Changing a nanobody against a lysozyme inhibitor domain protein

The target is a C-type lysozyme inhibitor domain-containing protein from Fluviicola.

Target sequence: MKKNVLALLSILFLFSCGNNDSVFKKNRNMEFNCENDFKVHFKESTTITNSDSTTTISVSVKSKNLNEEYIMQQVRAASGVKYATKDGKFIFWEHQGEFSFGTEDSTYCLCE

Starting nanobody, numbered sequentially along the chain: EVQLVESGGGLVQAGGSLRLSCVASGIAIDDYYLAWYRQPPGNERDWVATILGSIKYYADSVKGRFTVSRDNAKNTLYLQMNSLEPEDTATYYCWDLADNIWGQGTLVTVSS

Predicted starting complex, target first:
Amino acid sequence: MKKNVLALLSILFLFSCGNNDSVFKKNRNMEFNCENDFKVHFKESTTITNSDSTTTISVSVKSKNLNEEYIMQQVRAASGVKYATKDGKFIFWEHQGEFSFGTEDSTYCLCE
Amino acid sequence: EVQLVESGGGLVQAGGSLRLSCVASGIAIDDYYLAWYRQPPGNERDWVATILGSIKYYADSVKGRFTVSRDNAKNTLYLQMNSLEPEDTATYYCWDLADNIWGQGTLVTVSS
């Protein structure tokens, strides 16, 4: 009698191991040493839950006078790939194999 | 040629409401990063709100009072402004990030 109860508990643990909560996570990281002593870390994290997909992009920027993390979204660009903050103030832009950080009107640094 | 034309500004008393329009030509706005900015007299432009696809972002100072929306059939971006305060006095601009195009602005004056 007690052995059958232990077997049922083991089945319950196996059943609760995410049969209906499949989560797949994918991370893409790029690190850059940029002009003017800027260091930039780009992180793209994608979470897929039961075929739904959520992507978060963060750009961490360090320099002499700046140490910030920016949450960005990919936005439409005339050329290359652009990422922008909610307010559009800060841009991380890939164009022709080069990366840059700055604003739409002014590039702060080119990155390798 | 991409053009943005704002309208709907005017004089309103504190607590009042206005709806601003931004009519676009030369693009179909449905998947564009479009934003409202405002420039108070004698100050720099401040971010107000962004629409990007179905996502809407708001500056903290306007959250709960302002609503950004679009009508793709009219190729028009809207800003509904409720519970207006004297500090909302500014010239309001719409902005197309992808083309870096600004409208000419529409003046909103909120009297106490």

Every structure and binding outcome here is a computed prediction, with nothing measured.

1. Does changing the binder's T to I at position 50, A to T at 98 and N to R at 100 make association less stable? Result: Yes, it is predicted to be far less stable. In the template (the best design so far), T50 in CDR2 hydrogen bonds to the backbone of target K86. In CDR3, A98 rests on target R76, while N100 lies against target E104 and hydrogen bonds to D105. Isoleucine cannot keep threonine's side-chain bond, but this candidate has no reliable pose to confirm a cause.

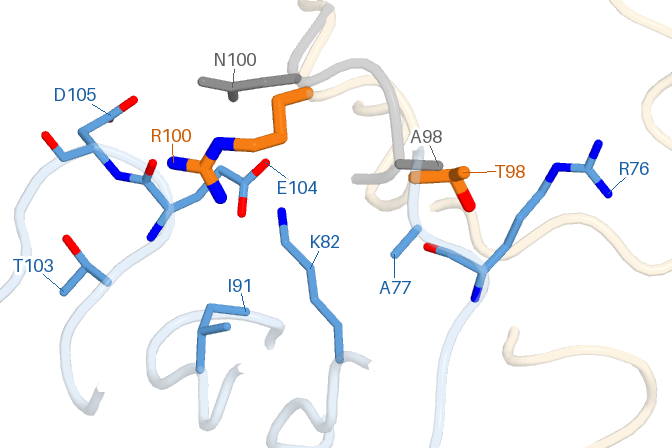
N to R at 100 and A to T at 98, overlaid on the template's pose near target R76, E104 and D105, with old side chains gray, new ones orange and target residues blue. In every panel, a dashed line is a polar contact in that particular model; only those that persist from model to model count as bonds in the text.

2. L to V at both 52 and 97: good idea or bad idea? Result: Bad idea; predicted binding drops steeply. The binder's L52 in CDR2 touches target Q73, and L97 in CDR3 touches target V75. Valine is also hydrophobic but shorter, so it may not reach. The new contacts are too uncertain to check.

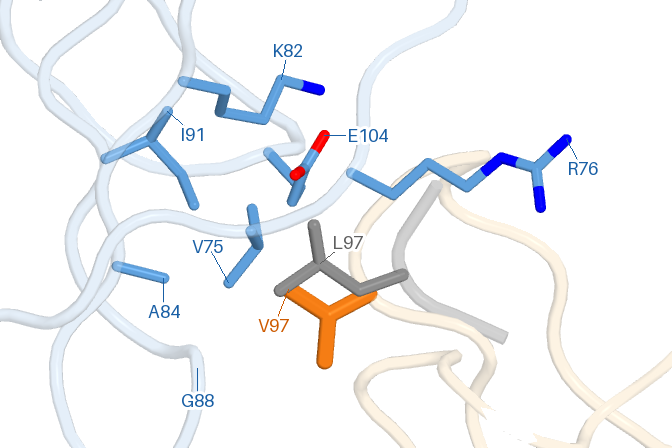
L to V at 97, with target V75, G88 and I91.

3. Is binding lower or higher after Y to V at 33, A to Q at 98 and N to Y at 100? Result: Much lower, by prediction. The binder's Y33 in CDR1 lies against target V75, K86 and G88 and hydrogen bonds to the backbone from K86 to G88. Valine lacks both ring and hydroxyl, a plausible cost, though no dependable pose emerges and the CDR3 changes could matter too.

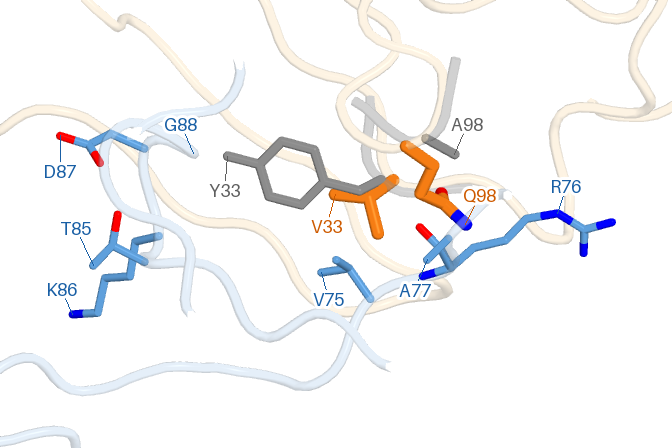
Y to V at 33 and A to Q at 98, overlaid on the template's pose near target R76 and K86 to G88.

4. Do Y to F at 33 and A to N at 98 compromise binding? Result: They don't; they are predicted to strengthen it. F33 gives up tyrosine's hydrogen bonds but nestles against target V75, K86, D87 and G88, suggesting that the ring matters more than the hydroxyl. N98 hydrogen bonds to the backbone of target R76, and the binder's L97 now meets target G88. Either change could supply the gain, and both enter the template.

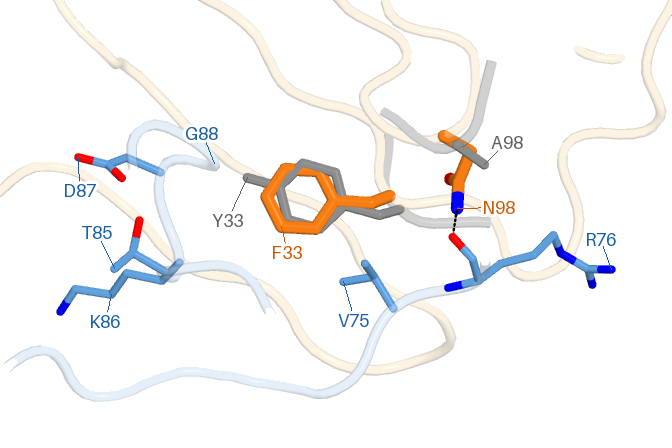
Y to F at 33 and A to N at 98, with target V75, R76 and K86 to G88.

5. Do F to I at 33 and N to G at 100 destabilize the complex? Result: Yes, predicted stability falls sharply. Isoleucine replaces the flat ring on the target's K86 to G88 loop with a branched chain, and glycine removes the side chain facing target E104 and D105. Both losses could hurt, but the model cannot place this candidate with confidence.

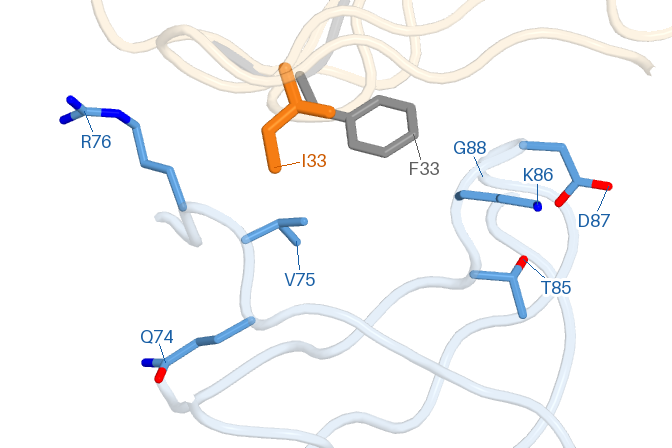
F to I at 33, overlaid on the template's pose near target V75 and K86 to G88.

6. Are Y to F at 32 and F to W at 33 a good idea? Result: No, expected binding is far weaker. The binder's Y32 in CDR1 leans on target R76 and here loses only its hydroxyl. Tryptophan may be too large for the spot F33 fills, although that is a guess without a trustworthy pose.

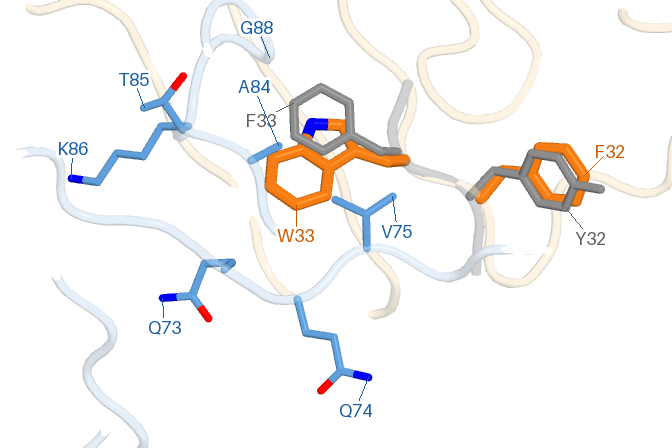
F to W at 33 and Y to F at 32, with target V75, K86 and G88.

7. Does binding fall or rise with D to R at 31, L to I at 52 and N to G at 100? Result: It falls a long way in the prediction. The binder's D31, salt-bridged to target R76 at the start, only grazes it in the template, but arginine would bring a like charge nearby. The other changes reshape the side chain at target Q73 and remove the one at D105. The pose is too uncertain to separate these effects.

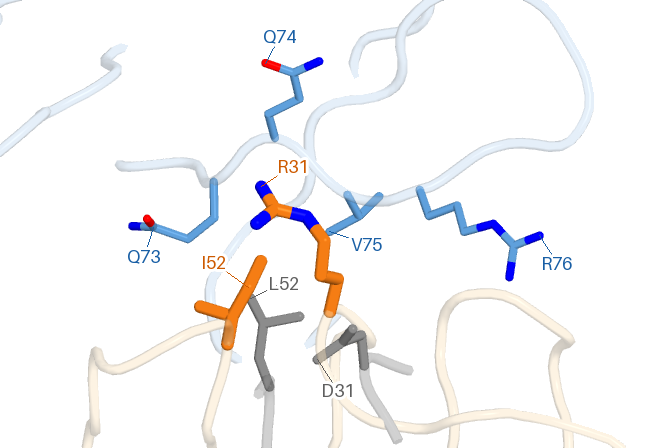
L to I at 52 and D to R at 31, with target Q73 and R76.

8. Is binding compromised by Y to W at 32, N to D at 98 and N to H at 100? Result: Yes, modelled binding suffers badly. W32 still touches target R76, and D98 trades the backbone hydrogen bond for a salt bridge with that arginine. H100 bonds to target E104 instead of D105, and the binder's L97 loses target G88. The new contacts look reasonable and do not explain so large a drop, though an exposed salt bridge may be worth little in water.

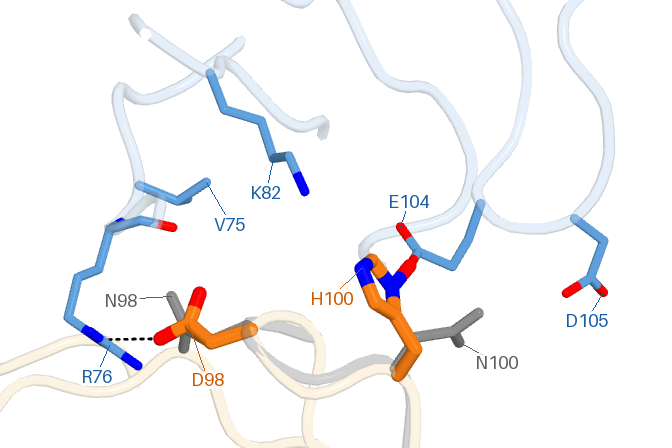
N to H at 100 and N to D at 98, with target R76, E104 and D105.

9. Is association less stable with Y to H at 32, F to Y at 33 and N to P at 98? Result: Yes, far less, according to the prediction. No firm pose is found. Tyrosine at 33 was accommodated in the starting design, so suspicion falls more on the smaller ring beside target R76 and on proline, which stiffens CDR3 and cannot donate a hydrogen bond to the R76 backbone.

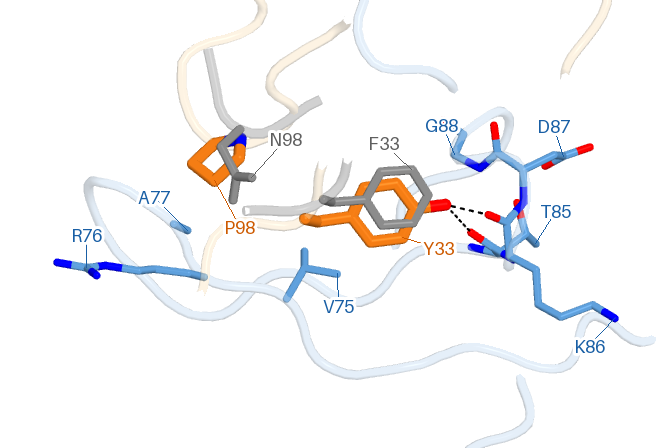
F to Y at 33 and N to P at 98, with target R76 and K86 to G88.

10. Y to F at 57 with N to L at 98: good idea or bad? Result: Neither, really. Predicted binding holds about steady. F57 in CDR2 loses tyrosine's hydrogen bond to target Q73 but stays against Q73 and K86. L98 swaps the backbone bond for packing against target R76 and A77. Neither bond seems indispensable, perhaps because packing compensates. The template stays as it is.

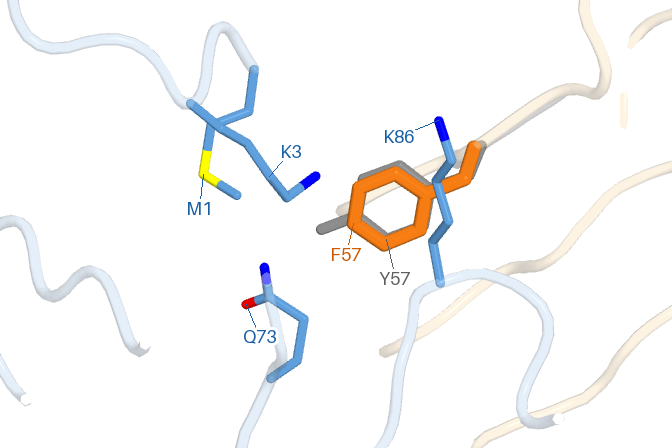
Y to F at 57, with target Q73 and K86.

11. Is binding lower or higher after F to T at 33 and L to H at 52? Result: Far lower in the model. T33 keeps target V75 but loses K86, D87 and G88. H52 holds on to target Q73, adds V75 and hydrogen bonds to the Q74 backbone, while the binder's L97 gains target A84. The drop despite these additions suggests that covering the K86 to G88 loop counts for more.

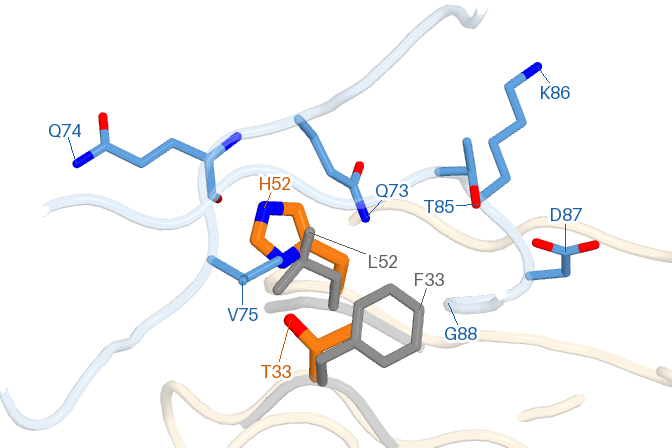
F to T at 33 and L to H at 52, with target Q73 to V75 and K86 to G88.

12. Do Y to M at 57, L to R at 97 and N to V at 98 compromise binding? Result: Yes, severely, as computed. Methionine removes the ring beside target Q73 and K86, valine cannot make N98's side-chain bond, and arginine puts a charge where leucine meets target G88. Burying that charge could be costly, but there is no reliable pose to show it.

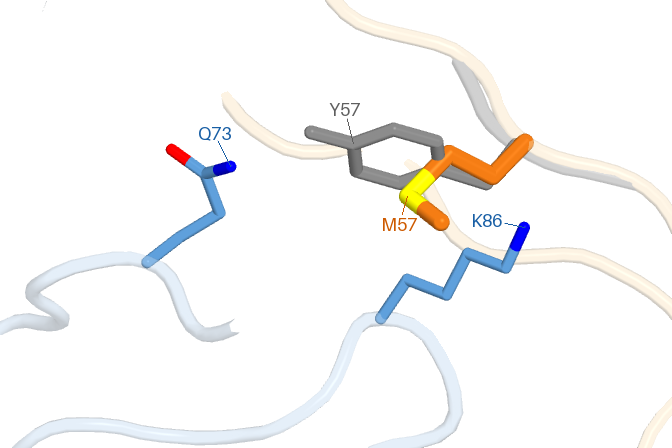
Y to M at 57, overlaid on the template's pose near target Q73 and K86.

13. Do F to Y at 33, Y to F at 57 and L to K at 97 loosen the association? Result: Yes, it is predicted to be much less stable, and the pose is unresolved. Y33 and F57 have each been tolerated in other designs. That makes lysine at the nonpolar contact with target G88 the leading suspect, although it is not tested alone.

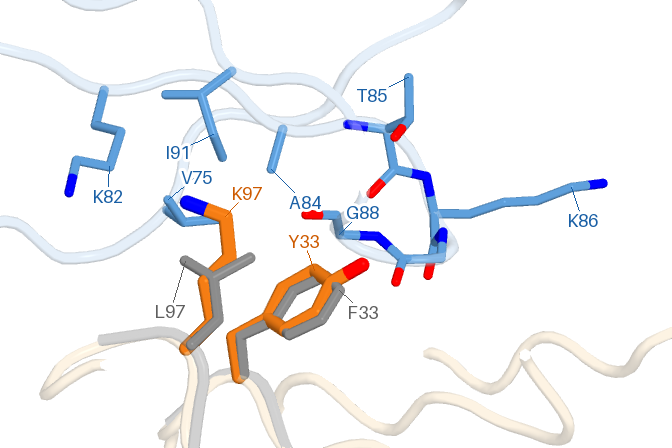
F to Y at 33 and L to K at 97, overlaid on the template's pose near target V75, G88 and I91.

14. D to S at 30, I to K at 55 and Y to W at 57: good idea or bad idea? Result: Good idea; predicted affinity rises. Position 30 in CDR1 has no lasting target contact before or after. I55 in CDR2 had none either, but the longer, polar K55 hydrogen bonds to target Q73. W57 loses tyrosine's bond to Q73 while laying a broader ring against Q73 and K86. The pair may be dividing bonding and packing between them, though no change is isolated. All three join the template.

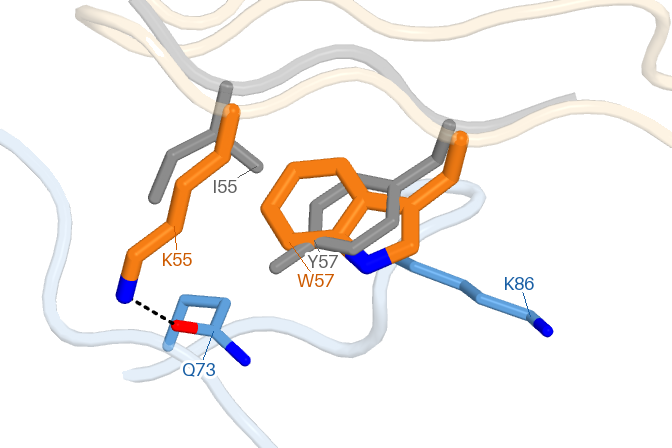
Y to W at 57 and I to K at 55, with target Q73 and K86.

15. Is binding lower or higher with L to Y at 52, W to F at 57 and N to R at 100? Result: The prediction is much lower, with no convincing pose. Phenylalanine at 57 was tolerated earlier. Tyrosine may fit poorly where leucine meets target Q73, and arginine may not reproduce N100's fit, however attractive its charge looks beside target E104 and D105.

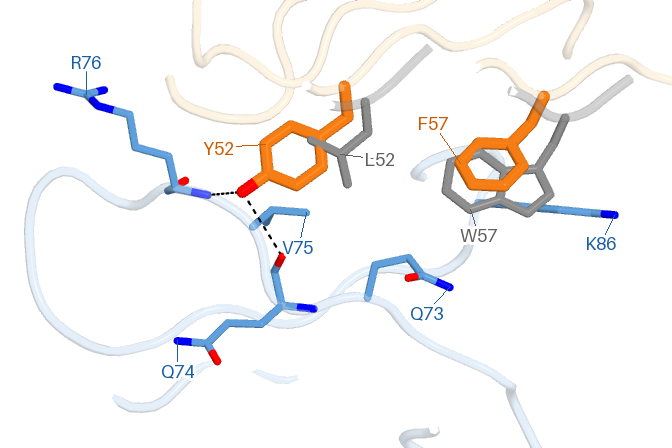
L to Y at 52 and W to F at 57, with target Q73 and K86.

16. Do Y to R at 32, K to R at 55 and N to R at 98 compromise binding? Result: Yes, predicted binding is heavily compromised. R55 preserves the hydrogen bond to target Q73, but R32 loses tyrosine's contact with target R76. R98 still touches R76, yet gives up the backbone bond and sets one positive charge close to another. Repulsion and lost packing are the likely costs.

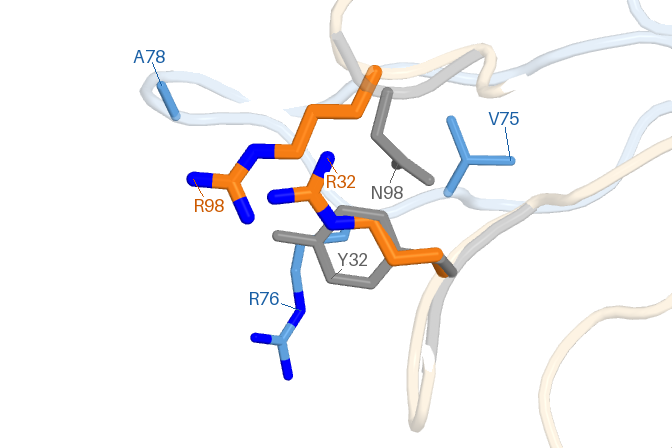
N to R at 98 and Y to R at 32, with target V75, R76 and A78.

17. Does association become less stable with F to I at 33, K to T at 55 and W to D at 95? Result: Yes, far less stable in the prediction. Besides losing the ring at 33, the binder may no longer reach target Q73 from 55. W95 in CDR3 lies against target G88 and E104, so aspartate removes a broad surface and could repel E104. With the pose uncertain, these remain inferences.

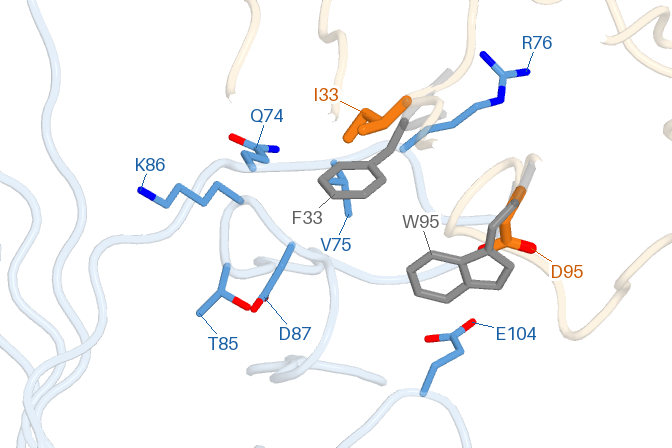
F to I at 33 and W to D at 95, overlaid on the template's pose near target V75, K86, D87 and E104.

The best design overall is candidate 14, carrying S30, F33, K55, W57 and N98. It is predicted to bind far better than the start, with moderate confidence in its interface.

Final sequence: EVQLVESGGGLVQAGGSLRLSCVASGIAISDYFLAWYRQPPGNERDWVATILGSKKWYADSVKGRFTVSRDNAKNTLYLQMNSLEPEDTATYYCWDLNDNIWGQGTLVTVSS

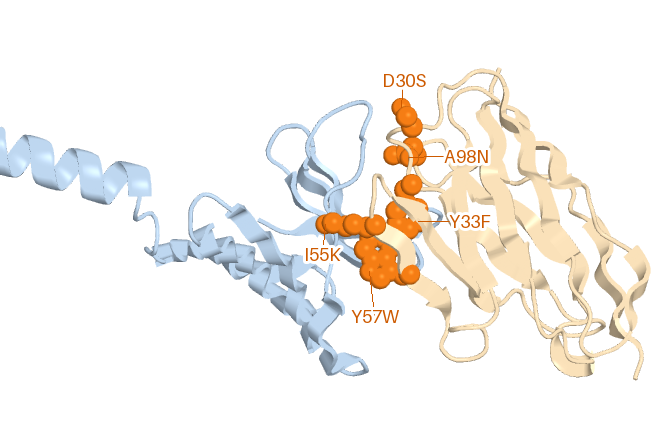
The whole final complex, with the target pale blue, the binder pale orange and side chains that differ from the start as orange spheres.

What does this target want? The predictions favor aromatic cover for its K86 to G88 loop, supplied by the binder's F33, W47, W57 and W95, with Y37 and T50 hydrogen bonding to the loop's backbone. Position 33 appears to need a ring the size of phenylalanine or tyrosine. Around target Q73, the favored arrangement is leucine at binder 52, a long hydrogen bond donor at 55 and an aromatic at 57.

Along the rest of the interface, the predictions favor binder Y32 against target R76, with an uncharged neighbor at 98, either asparagine for a backbone bond or leucine for packing. Binder L97 suits the nonpolar patch of target V75, G88 and I91, and binder N100 suits target E104 and D105.

They disfavor small or branched residues at binder 33, charges at 95 or 97, positive charge near target R76, and replacing Y32, L52 or N100. Every candidate carries several changes, so these warnings are firmer for the combinations than for any single residue.